# Side-chain chemistry of a nanobody against a VOC domain protein

How can a binder cover a patch of small nonpolar side chains while satisfying the charged groups beside it? That is the problem posed by this site on a VOC domain-containing protein from Gammaproteobacteria. Its largely helical surface mixes alanines and valines with aspartate and glutamate, whose carboxylates need hydrogen-bond partners when water is displaced.

Target sequence: MIINHISIGTKDVVAAVAFYDAVFETLSIKRSHYIDGIAAAYGDSFEFWIGCPCENSPTNGNGSHVAFNASNTEAVDNFYKVAIENGATCSGKPNLRPEYGEGYYAAYVLDLDGNKIEAVFNQF

Starting nanobody (VHH) sequence: QVQLVESGGGLVQAGGSLRLSCAASGFSISTHTMYWYRQAPGKEREWVAAIWASGTYTEYADSVKGRFTISRDNAKNTVYLQMNSLKPEDTAVYYCYVYAKGSYWGQGTQVTVSA

Backbone model:
Amino acid sequence: MIINHISIGTKDVVAAVAFYDAVFETLSIKRSHYIDGIAAAYGDSFEFWIGCPCENSPTNGNGSHVAFNASNTEAVDNFYKVAIENGATCSGKPNLRPEYGEGYYAAYVLDLDGNKIEAVFNQF
Amino acid sequence: QVQLVESGGGLVQAGGSLRLSCAASGFSISTHTMYWYRQAPGKEREWVAAIWASGTYTEYADSVKGRFTISRDNAKNTVYLQMNSLKPEDTAVYYCYVYAKGSYWGQGTQVTVSA
């Protein structure tokens, strides 16, 4: 595994944590650390962080996104549904993505700060 | 319109118990993580407890772990905070919080714990 962790920015840690708590439950990803009002981490090995940047307002970096593993297509569907219900913007409804390979099933949303995130079940 | 209304606060002696309620309207809590925060006089508001949508996961601030229990009743659209073994340090206004396409806070309920 070549990535130790990913950290993305938010302008409102309380709101972002509430969003990711709800959304990550659909993928069985637990919050593993919380610094009240400052940052949160998710995953057993603290793989994903959200927090307020040190110096400037956060930006979302056009052309970047983070993809999270889903256990099956139902988890991808639930990720999308719960994300939209919790204020995400649609960036790709749950569907097969044959351009990425046979059995690639994914959904995409923008989080509360415009960061693009994906849930993917890769059958093969 | 999303609304959160807390109730159940009051004056209690140290070692006593209180149960707070947070009645939600304008959305269903069934797909949302729900939170309790508190703010003591002259201090910043601090997180107290969280309960995930499934109700199987809960988390607590270290200062209340073992004494406070958060629970939810999705059919009543209500979240609870059972506070046992109360200490004077627990004196604060307690707020319910949710993110539901926007941040929503209740008006708060005062809990006062006398020595």

Every structure and effect described here comes from a computed prediction of the interface, with nothing measured. Residues are numbered sequentially along each chain, without an antibody numbering scheme, and CDR1 to CDR3 are the nanobody's binding loops. Each step changes the parent sequence, meaning the best binder design so far, and is compared with it.

1. Would W52F with Y57T be a gain or a loss for binding? Result: A predicted loss. In CDR2, Trp52 lies against target Asp21, Glu25 and Arg31 and hydrogen-bonds to the Asp21 backbone. Phe52 gives up that bond and the Arg31 contact. Binder Tyr57 rests on target Lys30, whereas Thr57 only grazes target Glu25. The salt bridge from binder Glu59 to target Arg31 also disappears. This step cannot separate the two changes, and neither is kept.

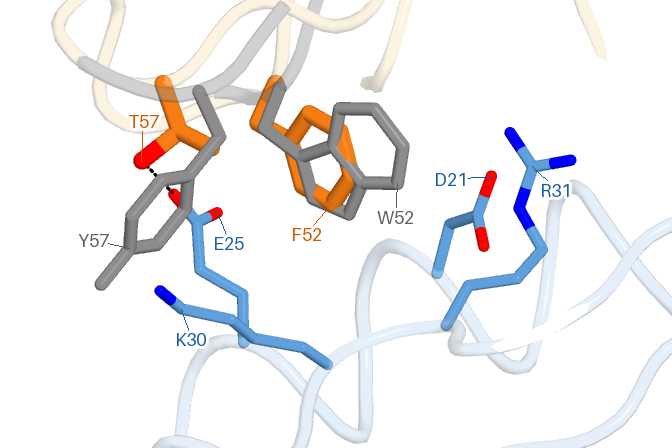
W52F and Y57T near target Asp21, Glu25, Lys30 and Arg31, with old side chains gray, new ones orange and target residues blue. The close-ups each come from a single predicted structure, whose polar contacts are dashed; a bond that most other predictions lack is treated as absent in the text.

2. Is W52F alone expected to improve, impair or maintain binding? Result: It likely impairs binding. The backbone hydrogen bond, the contact with target Arg31 and the neighboring salt bridge are lost again. Phenylalanine is smaller than tryptophan and lacks its ring NH, which suggests that an aromatic ring alone is not enough here. The binder keeps Trp52.

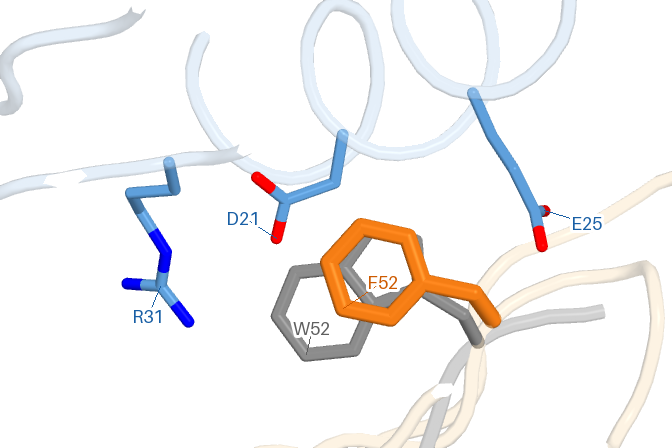
W52F beside target Asp21, Glu25 and Arg31.

3. With H32Y and Y97W, would the binder hold the target more firmly? Result: No, it is predicted to hold far less firmly. In the parent, CDR1 His32 lightly brushes target Glu85 and Asn86, and CDR3 Tyr97 sits against target Val14. Both replacements are bulkier, but the variant cannot be placed reliably on the target, so contacts cannot show which is responsible. Both are dropped.

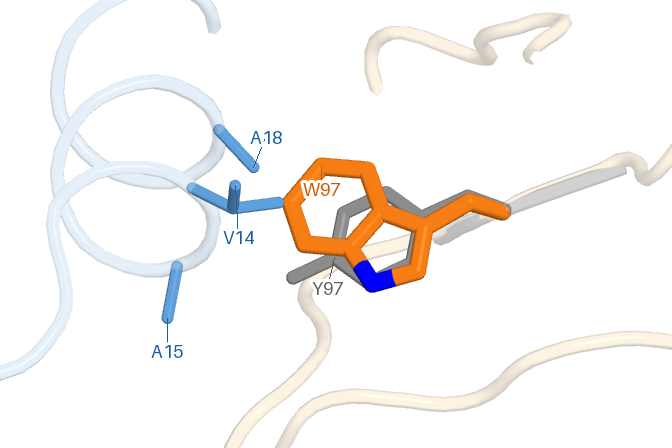
Y97W laid onto the earlier design's pose, near target Val14, Ala15 and Ala18.

4. Would A53D with K101R be a gain or a loss? Result: A large predicted loss. The backbone of CDR2 Ala53 hydrogen-bonds to target Glu25, while CDR3 Lys101 leans on target Glu85. The variant has no dependable modelled position. An aspartate so near Glu25 could cause charge repulsion, although the pair does not isolate that effect. The parent sequence stands.

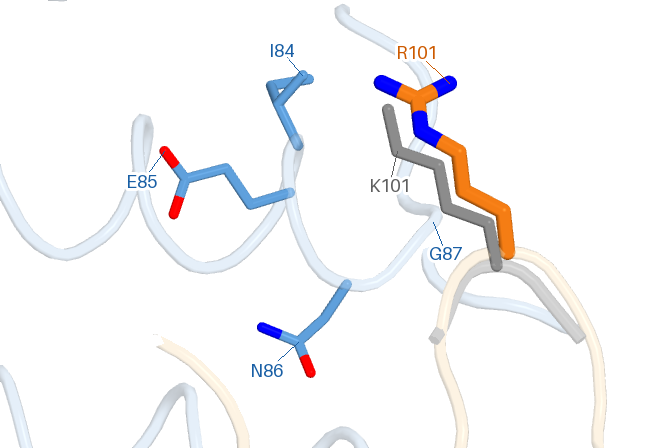
K101R, one change of the pair, with target Ile84, Glu85, Asn86 and Gly87.

5. Is K101R by itself expected to improve, impair or maintain binding? Result: It likely impairs binding. Arginine retains the positive charge but trades the contact with target Glu85 for a hydrogen bond to the backbone of target Ile84, apparently a poor exchange. The loss is milder than in step 4, suggesting that A53D adds harm there. The binder keeps Lys101.

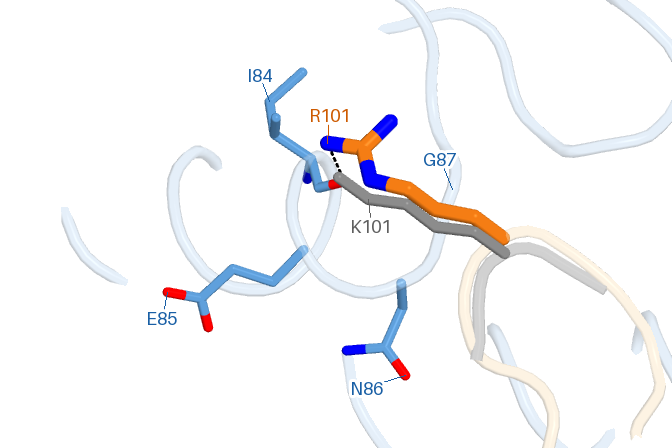
K101R beside target Ile84, Glu85, Asn86 and Gly87.

6. With T31N, would the binder hold on more firmly? Result: Yes, more firmly, by prediction. CDR1 Thr31 hydrogen-bonds to target Glu85 and, through its backbone, to target Asn86. Asn31 preserves these bonds and also settles against target Val82 and Glu85. Its longer reach probably gives a closer fit to this helix. T31N enters the parent sequence.

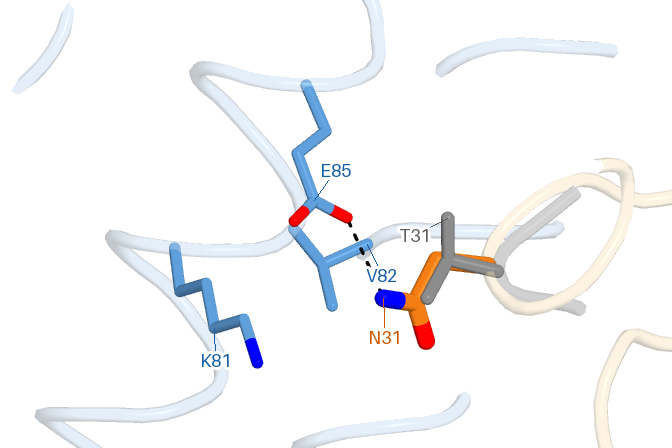
T31N beside target Lys81, Val82 and Glu85.

7. Would Y35W be a gain or a loss? Result: A large predicted loss. Binder Tyr35 suits the mixed surface, covering target Ala18 while hydrogen-bonding to target Asp21. With tryptophan, no trustworthy arrangement of the complex emerges. The larger ring may not fit, and it has no hydroxyl to offer the carboxylate. Tyr35 stays.

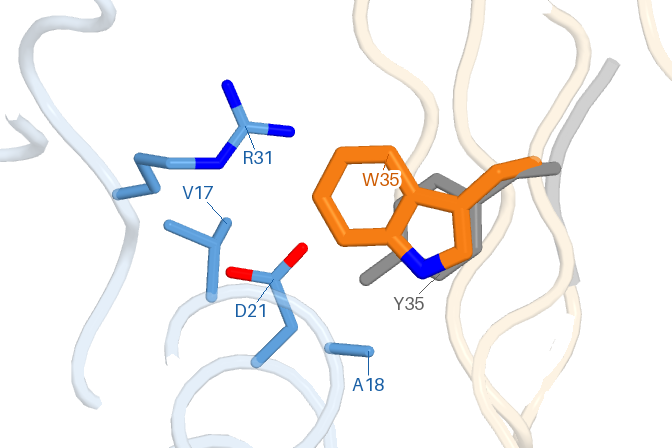
Y35W with target Val17, Ala18, Asp21 and Arg31.

8. Is Y99R expected to improve, impair or maintain binding? Result: It likely impairs binding severely. CDR3 Tyr99 nestles against target Ala15, Asn86 and Leu112. Arg99 contacts target Ala18 and Leu112 and hydrogen-bonds to the Asn86 backbone, while binder Ala100 and Lys101 gain bonds to the target backbone at Gly87 and Ile84. However, binder Asn31 and Lys101 lose their packing against target Glu85, as does binder His32 against Asn86. The extra bonds seem not to repay the disturbed fit, and Tyr99 stays.

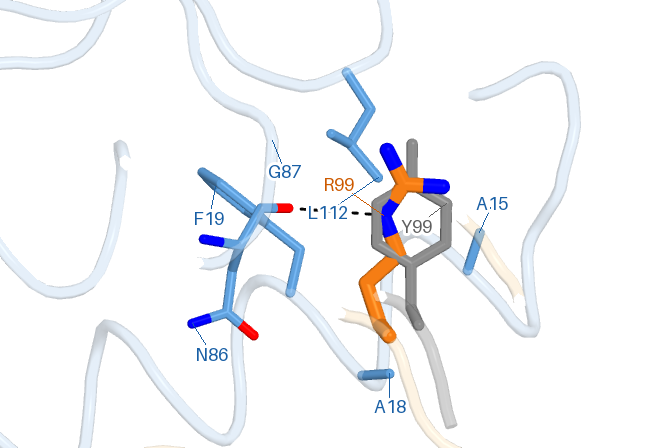
Y99R among target Ala15, Ala18, Phe19, Asn86, Gly87 and Leu112.

9. With S54K, would the binder grip more firmly? Result: No, its predicted grip is much weaker. CDR2 Ser54 hydrogen-bonds to target Glu25. Lysine might seem a natural partner for that acid, yet the variant's placement becomes uncertain. A short hydroxyl side chain may fit where a long charged one cannot. Ser54 is retained.

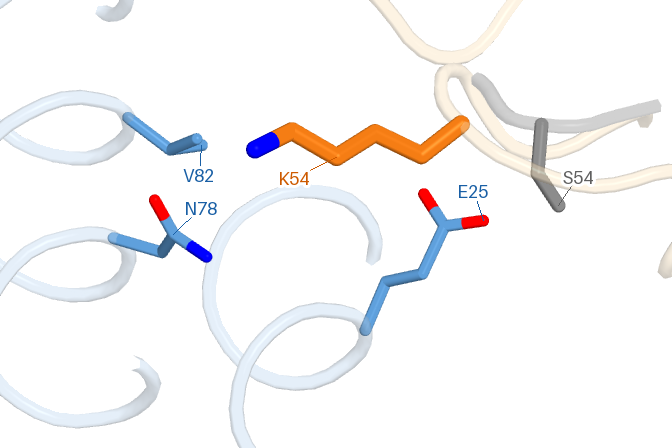
S54K with target Glu25, Asn78 and Val82.

10. Would E59S be a gain or a loss? Result: A large computed loss. In the current parent, CDR2 Glu59 only skims target Arg31, and Ser59 has no lasting target contact. Elsewhere, binder Asn31 loses its contacts with target Val82 and Glu85, binder Tyr37 meets target Val14, and binder Glu46 approaches the like-charged target Asp36. The acid at position 59 may help orient the whole nanobody, so its light contact could understate its role. The change is discarded.

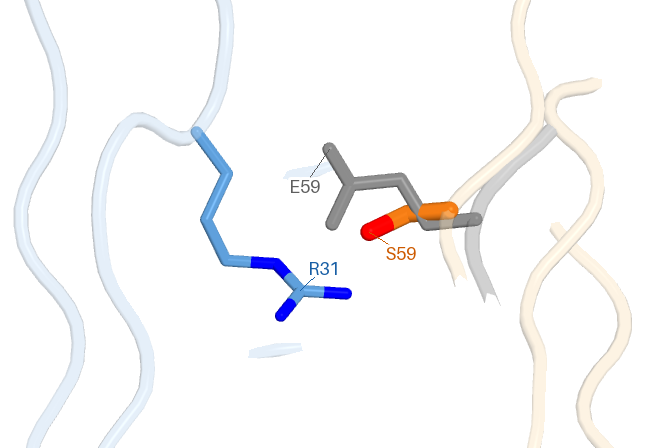
E59S beside target Arg31.

11. Is Y99S expected to improve, impair or maintain binding? Result: It likely impairs binding greatly. Where binder Tyr99 fits closely against target Ala15, Asn86 and Leu112, serine makes only glancing contact with these and target Ala18. Both side chains carry a hydroxyl, so the missing ring is the probable cause. The parent is unchanged.

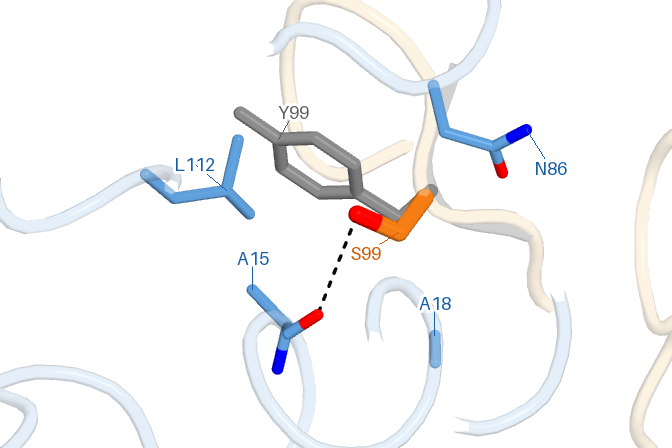
Y99S with target Ala15, Ala18, Asn86 and Leu112.

12. With H32R, would the binder hold more firmly? Result: No, far less firmly in the prediction. In the current parent, His32 both rests against and hydrogen-bonds to target Asn86. Arg32 merely brushes target Glu85 and Asn86. Next door, binder Asn31 loses its packing with target Val82 and Glu85 and its backbone bond to Asn86. The compact histidine ring appears to help seat CDR1, and it stays.

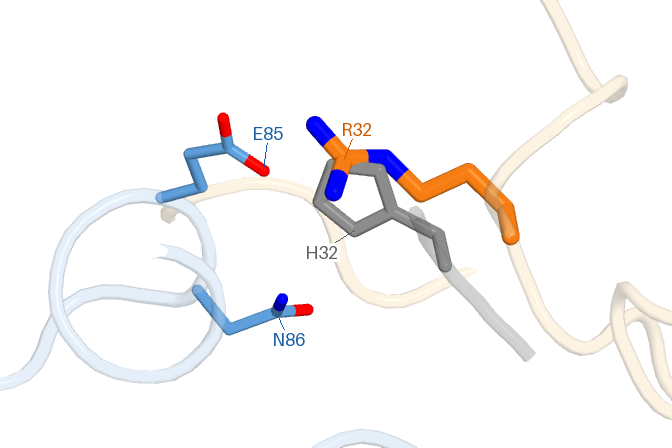
H32R beside target Glu85 and Asn86.

13. Would Y57L be a gain or a loss? Result: Neither one, as predicted binding is about the same. Binder Tyr57 now has only a faint contact with target Arg31, and Leu57 a similarly faint one with target Lys30. This CDR2 position seems peripheral, with little need for an aromatic ring. The parent keeps Tyr57.

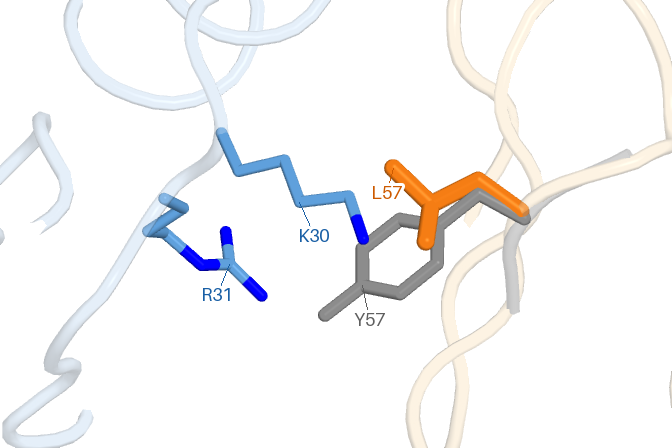
Y57L beside target Lys30 and Arg31.

14. Is Y99W expected to improve, impair or maintain binding? Result: It likely impairs binding. Binder Trp99 keeps tyrosine's partners, adds target Ala18 and hydrogen-bonds to the target Asn86 backbone. Yet binder Asn31 loses its hold on target Val82 and Glu85, while binder Tyr37 meets target Val14 and binder Glu46 presses against the like-charged target Asp36. The larger ring may improve local contact at the cost of shifting the rest of the interface. It is not kept.

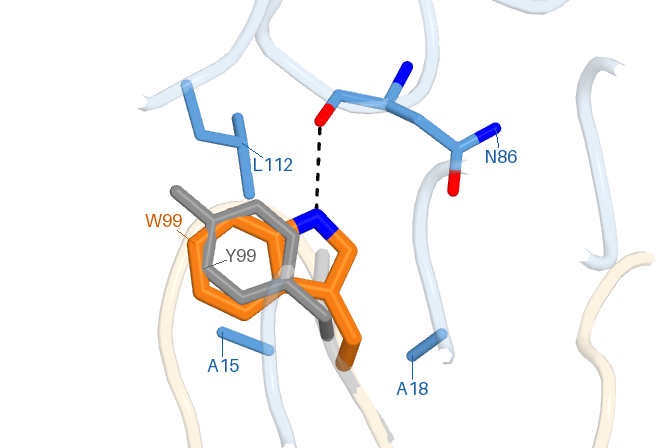
Y99W with target Ala15, Ala18, Asn86 and Leu112.

15. With Y99D, would the binder hold more firmly? Result: No, it is expected to hold far less firmly. The ring that covers target Ala15, Asn86 and Leu112 is gone, and the variant finds no reliable binding position. A short, charged side chain probably both underfills this largely nonpolar patch and is costly to remove from water. The binder keeps Tyr99.

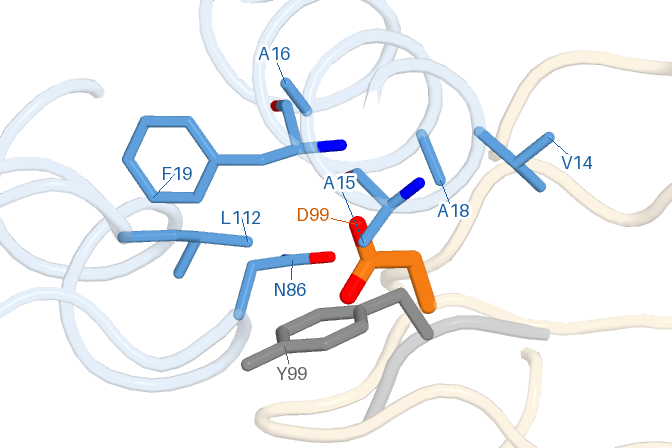
Y99D laid onto the earlier design's pose, near target residues including Ala15, Ala18, Asn86 and Leu112.

16. Would Y97W alone be a gain or a loss? Result: A predicted loss. Binder Trp97 keeps tyrosine's contact with target Val14 and also reaches target Ala18. However, framework Trp47 loses its contact with target Tyr34 and its backbone hydrogen bond to target Asp36, and binder Tyr99 slips from target Asn86. The added bulk seems to pry other contacts apart. Tyr97 stays.

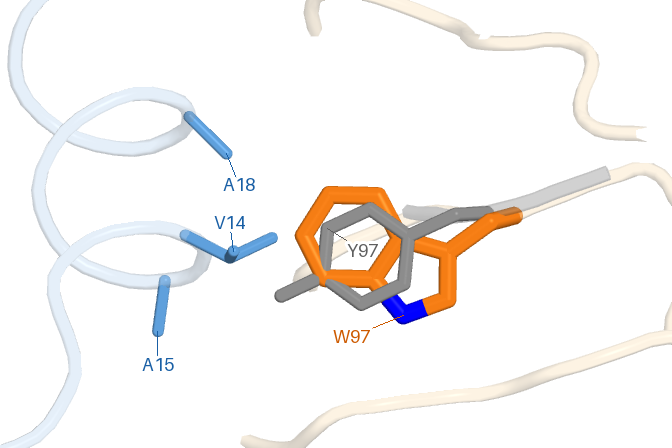
Y97W beside target Val14, Ala15 and Ala18.

17. Are A53K and Y99S together expected to improve, impair or maintain binding? Result: They likely impair it severely. In the parent, the Ala53 backbone bonds to target Glu25 and Tyr99 covers target Ala15, Asn86 and Leu112. The variant's contacts are too uncertain to read. Y99S already gives a large predicted loss in step 11, so this says little about A53K. Neither is carried forward.

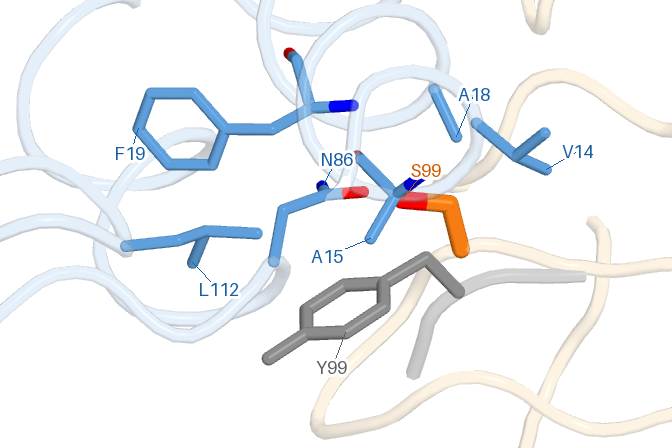
Y99S laid onto the earlier design's pose, near target residues including Ala15, Ala18, Asn86 and Leu112.

18. With T33V, would the binder hold more firmly? Result: Yes, the modelled hold is firmer. CDR1 Thr33 lies against target Asp21 without hydrogen-bonding to it. Valine has nearly the same shape, with a methyl replacing the hydroxyl, and contacts both Asp21 and target Ala22. A nonpolar group plausibly suits that alanine better. T33V joins T31N in the parent sequence.

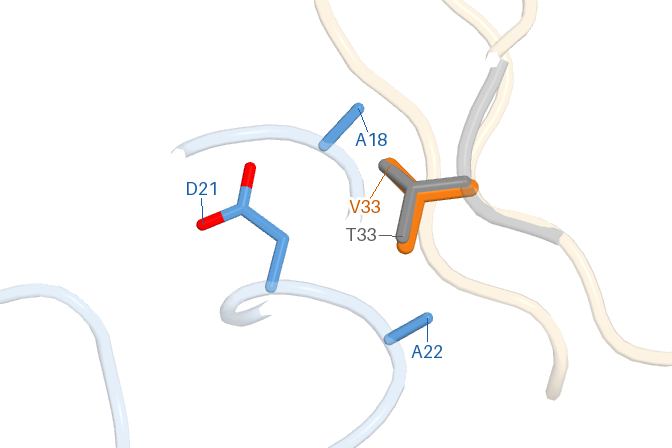
T33V beside target Ala18, Asp21 and Ala22.

19. Would N31L with E59D be a gain or a loss? Result: A predicted gain. Binder Leu31 gives up asparagine's hydrogen bond to target Glu85 and its contact with target Val82, but lies along target Lys81 and Glu85 and retains the backbone bond to target Asn86. Binder Asp59 forms a salt bridge with target Arg31, which Glu59 only skims in the parent. Either the new packing or the charge pairing could account for the gain, since neither change is tested alone. Both are kept.

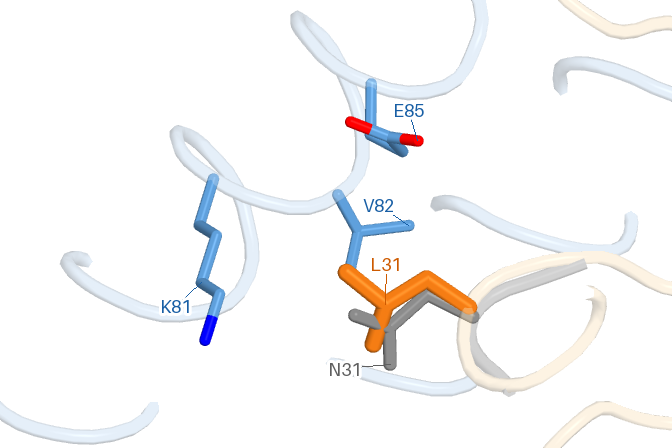
N31L beside target Lys81, Val82 and Glu85.

The best design overall carries T31L, T33V and E59D relative to the start. It is predicted to bind far better than the starting nanobody, and its interface is modelled with confidence.

Final sequence: QVQLVESGGGLVQAGGSLRLSCAASGFSISLHVMYWYRQAPGKEREWVAAIWASGTYTDYADSVKGRFTISRDNAKNTVYLQMNSLKPEDTAVYYCYVYAKGSYWGQGTQVTVSA

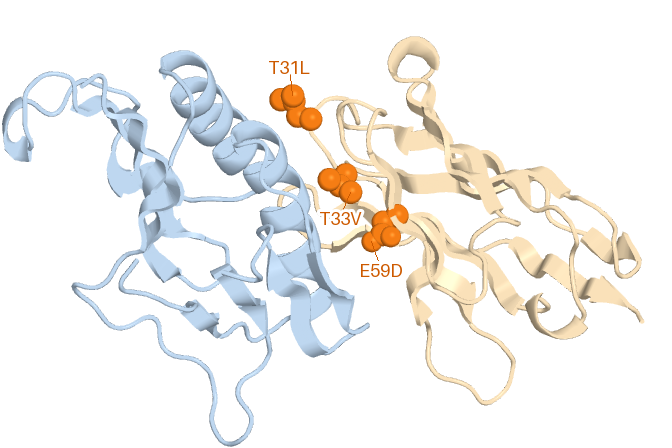
The whole final complex, with the target pale blue, the binder pale orange and the side chains that differ from the start as orange spheres.

Against the target's acids, the predictions favor neutral hydrogen-bond donors: binder Tyr35 for target Asp21, and binder Ser54 with the Ala53 backbone for target Glu25. Binder Trp52 supplies both a broad ring and a donor for the Asp21 backbone. Over the nonpolar patches they favor closely sized side chains, with binder Val33 at target Ala22, binder Tyr97 at target Val14 and binder Tyr99 at target Ala15 and Leu112. Tyrosine outperforms every replacement tried at position 99.

Along the target helix from Lys81 to Asn86, the favored binder has a packing side chain such as leucine at 31, a compact histidine at 32 and lysine at 101. It also keeps an acid at 59 facing target Arg31 and preserves the contacts of framework Trp47, while position 57 tolerates leucine. The predictions argue against enlarging the binder's tyrosines at 35, 97 and 99, shrinking or charging position 99, and placing long positive side chains at 32 or 54 simply because target acids are near. They also disfavor a new local contact that comes at the expense of the fit elsewhere.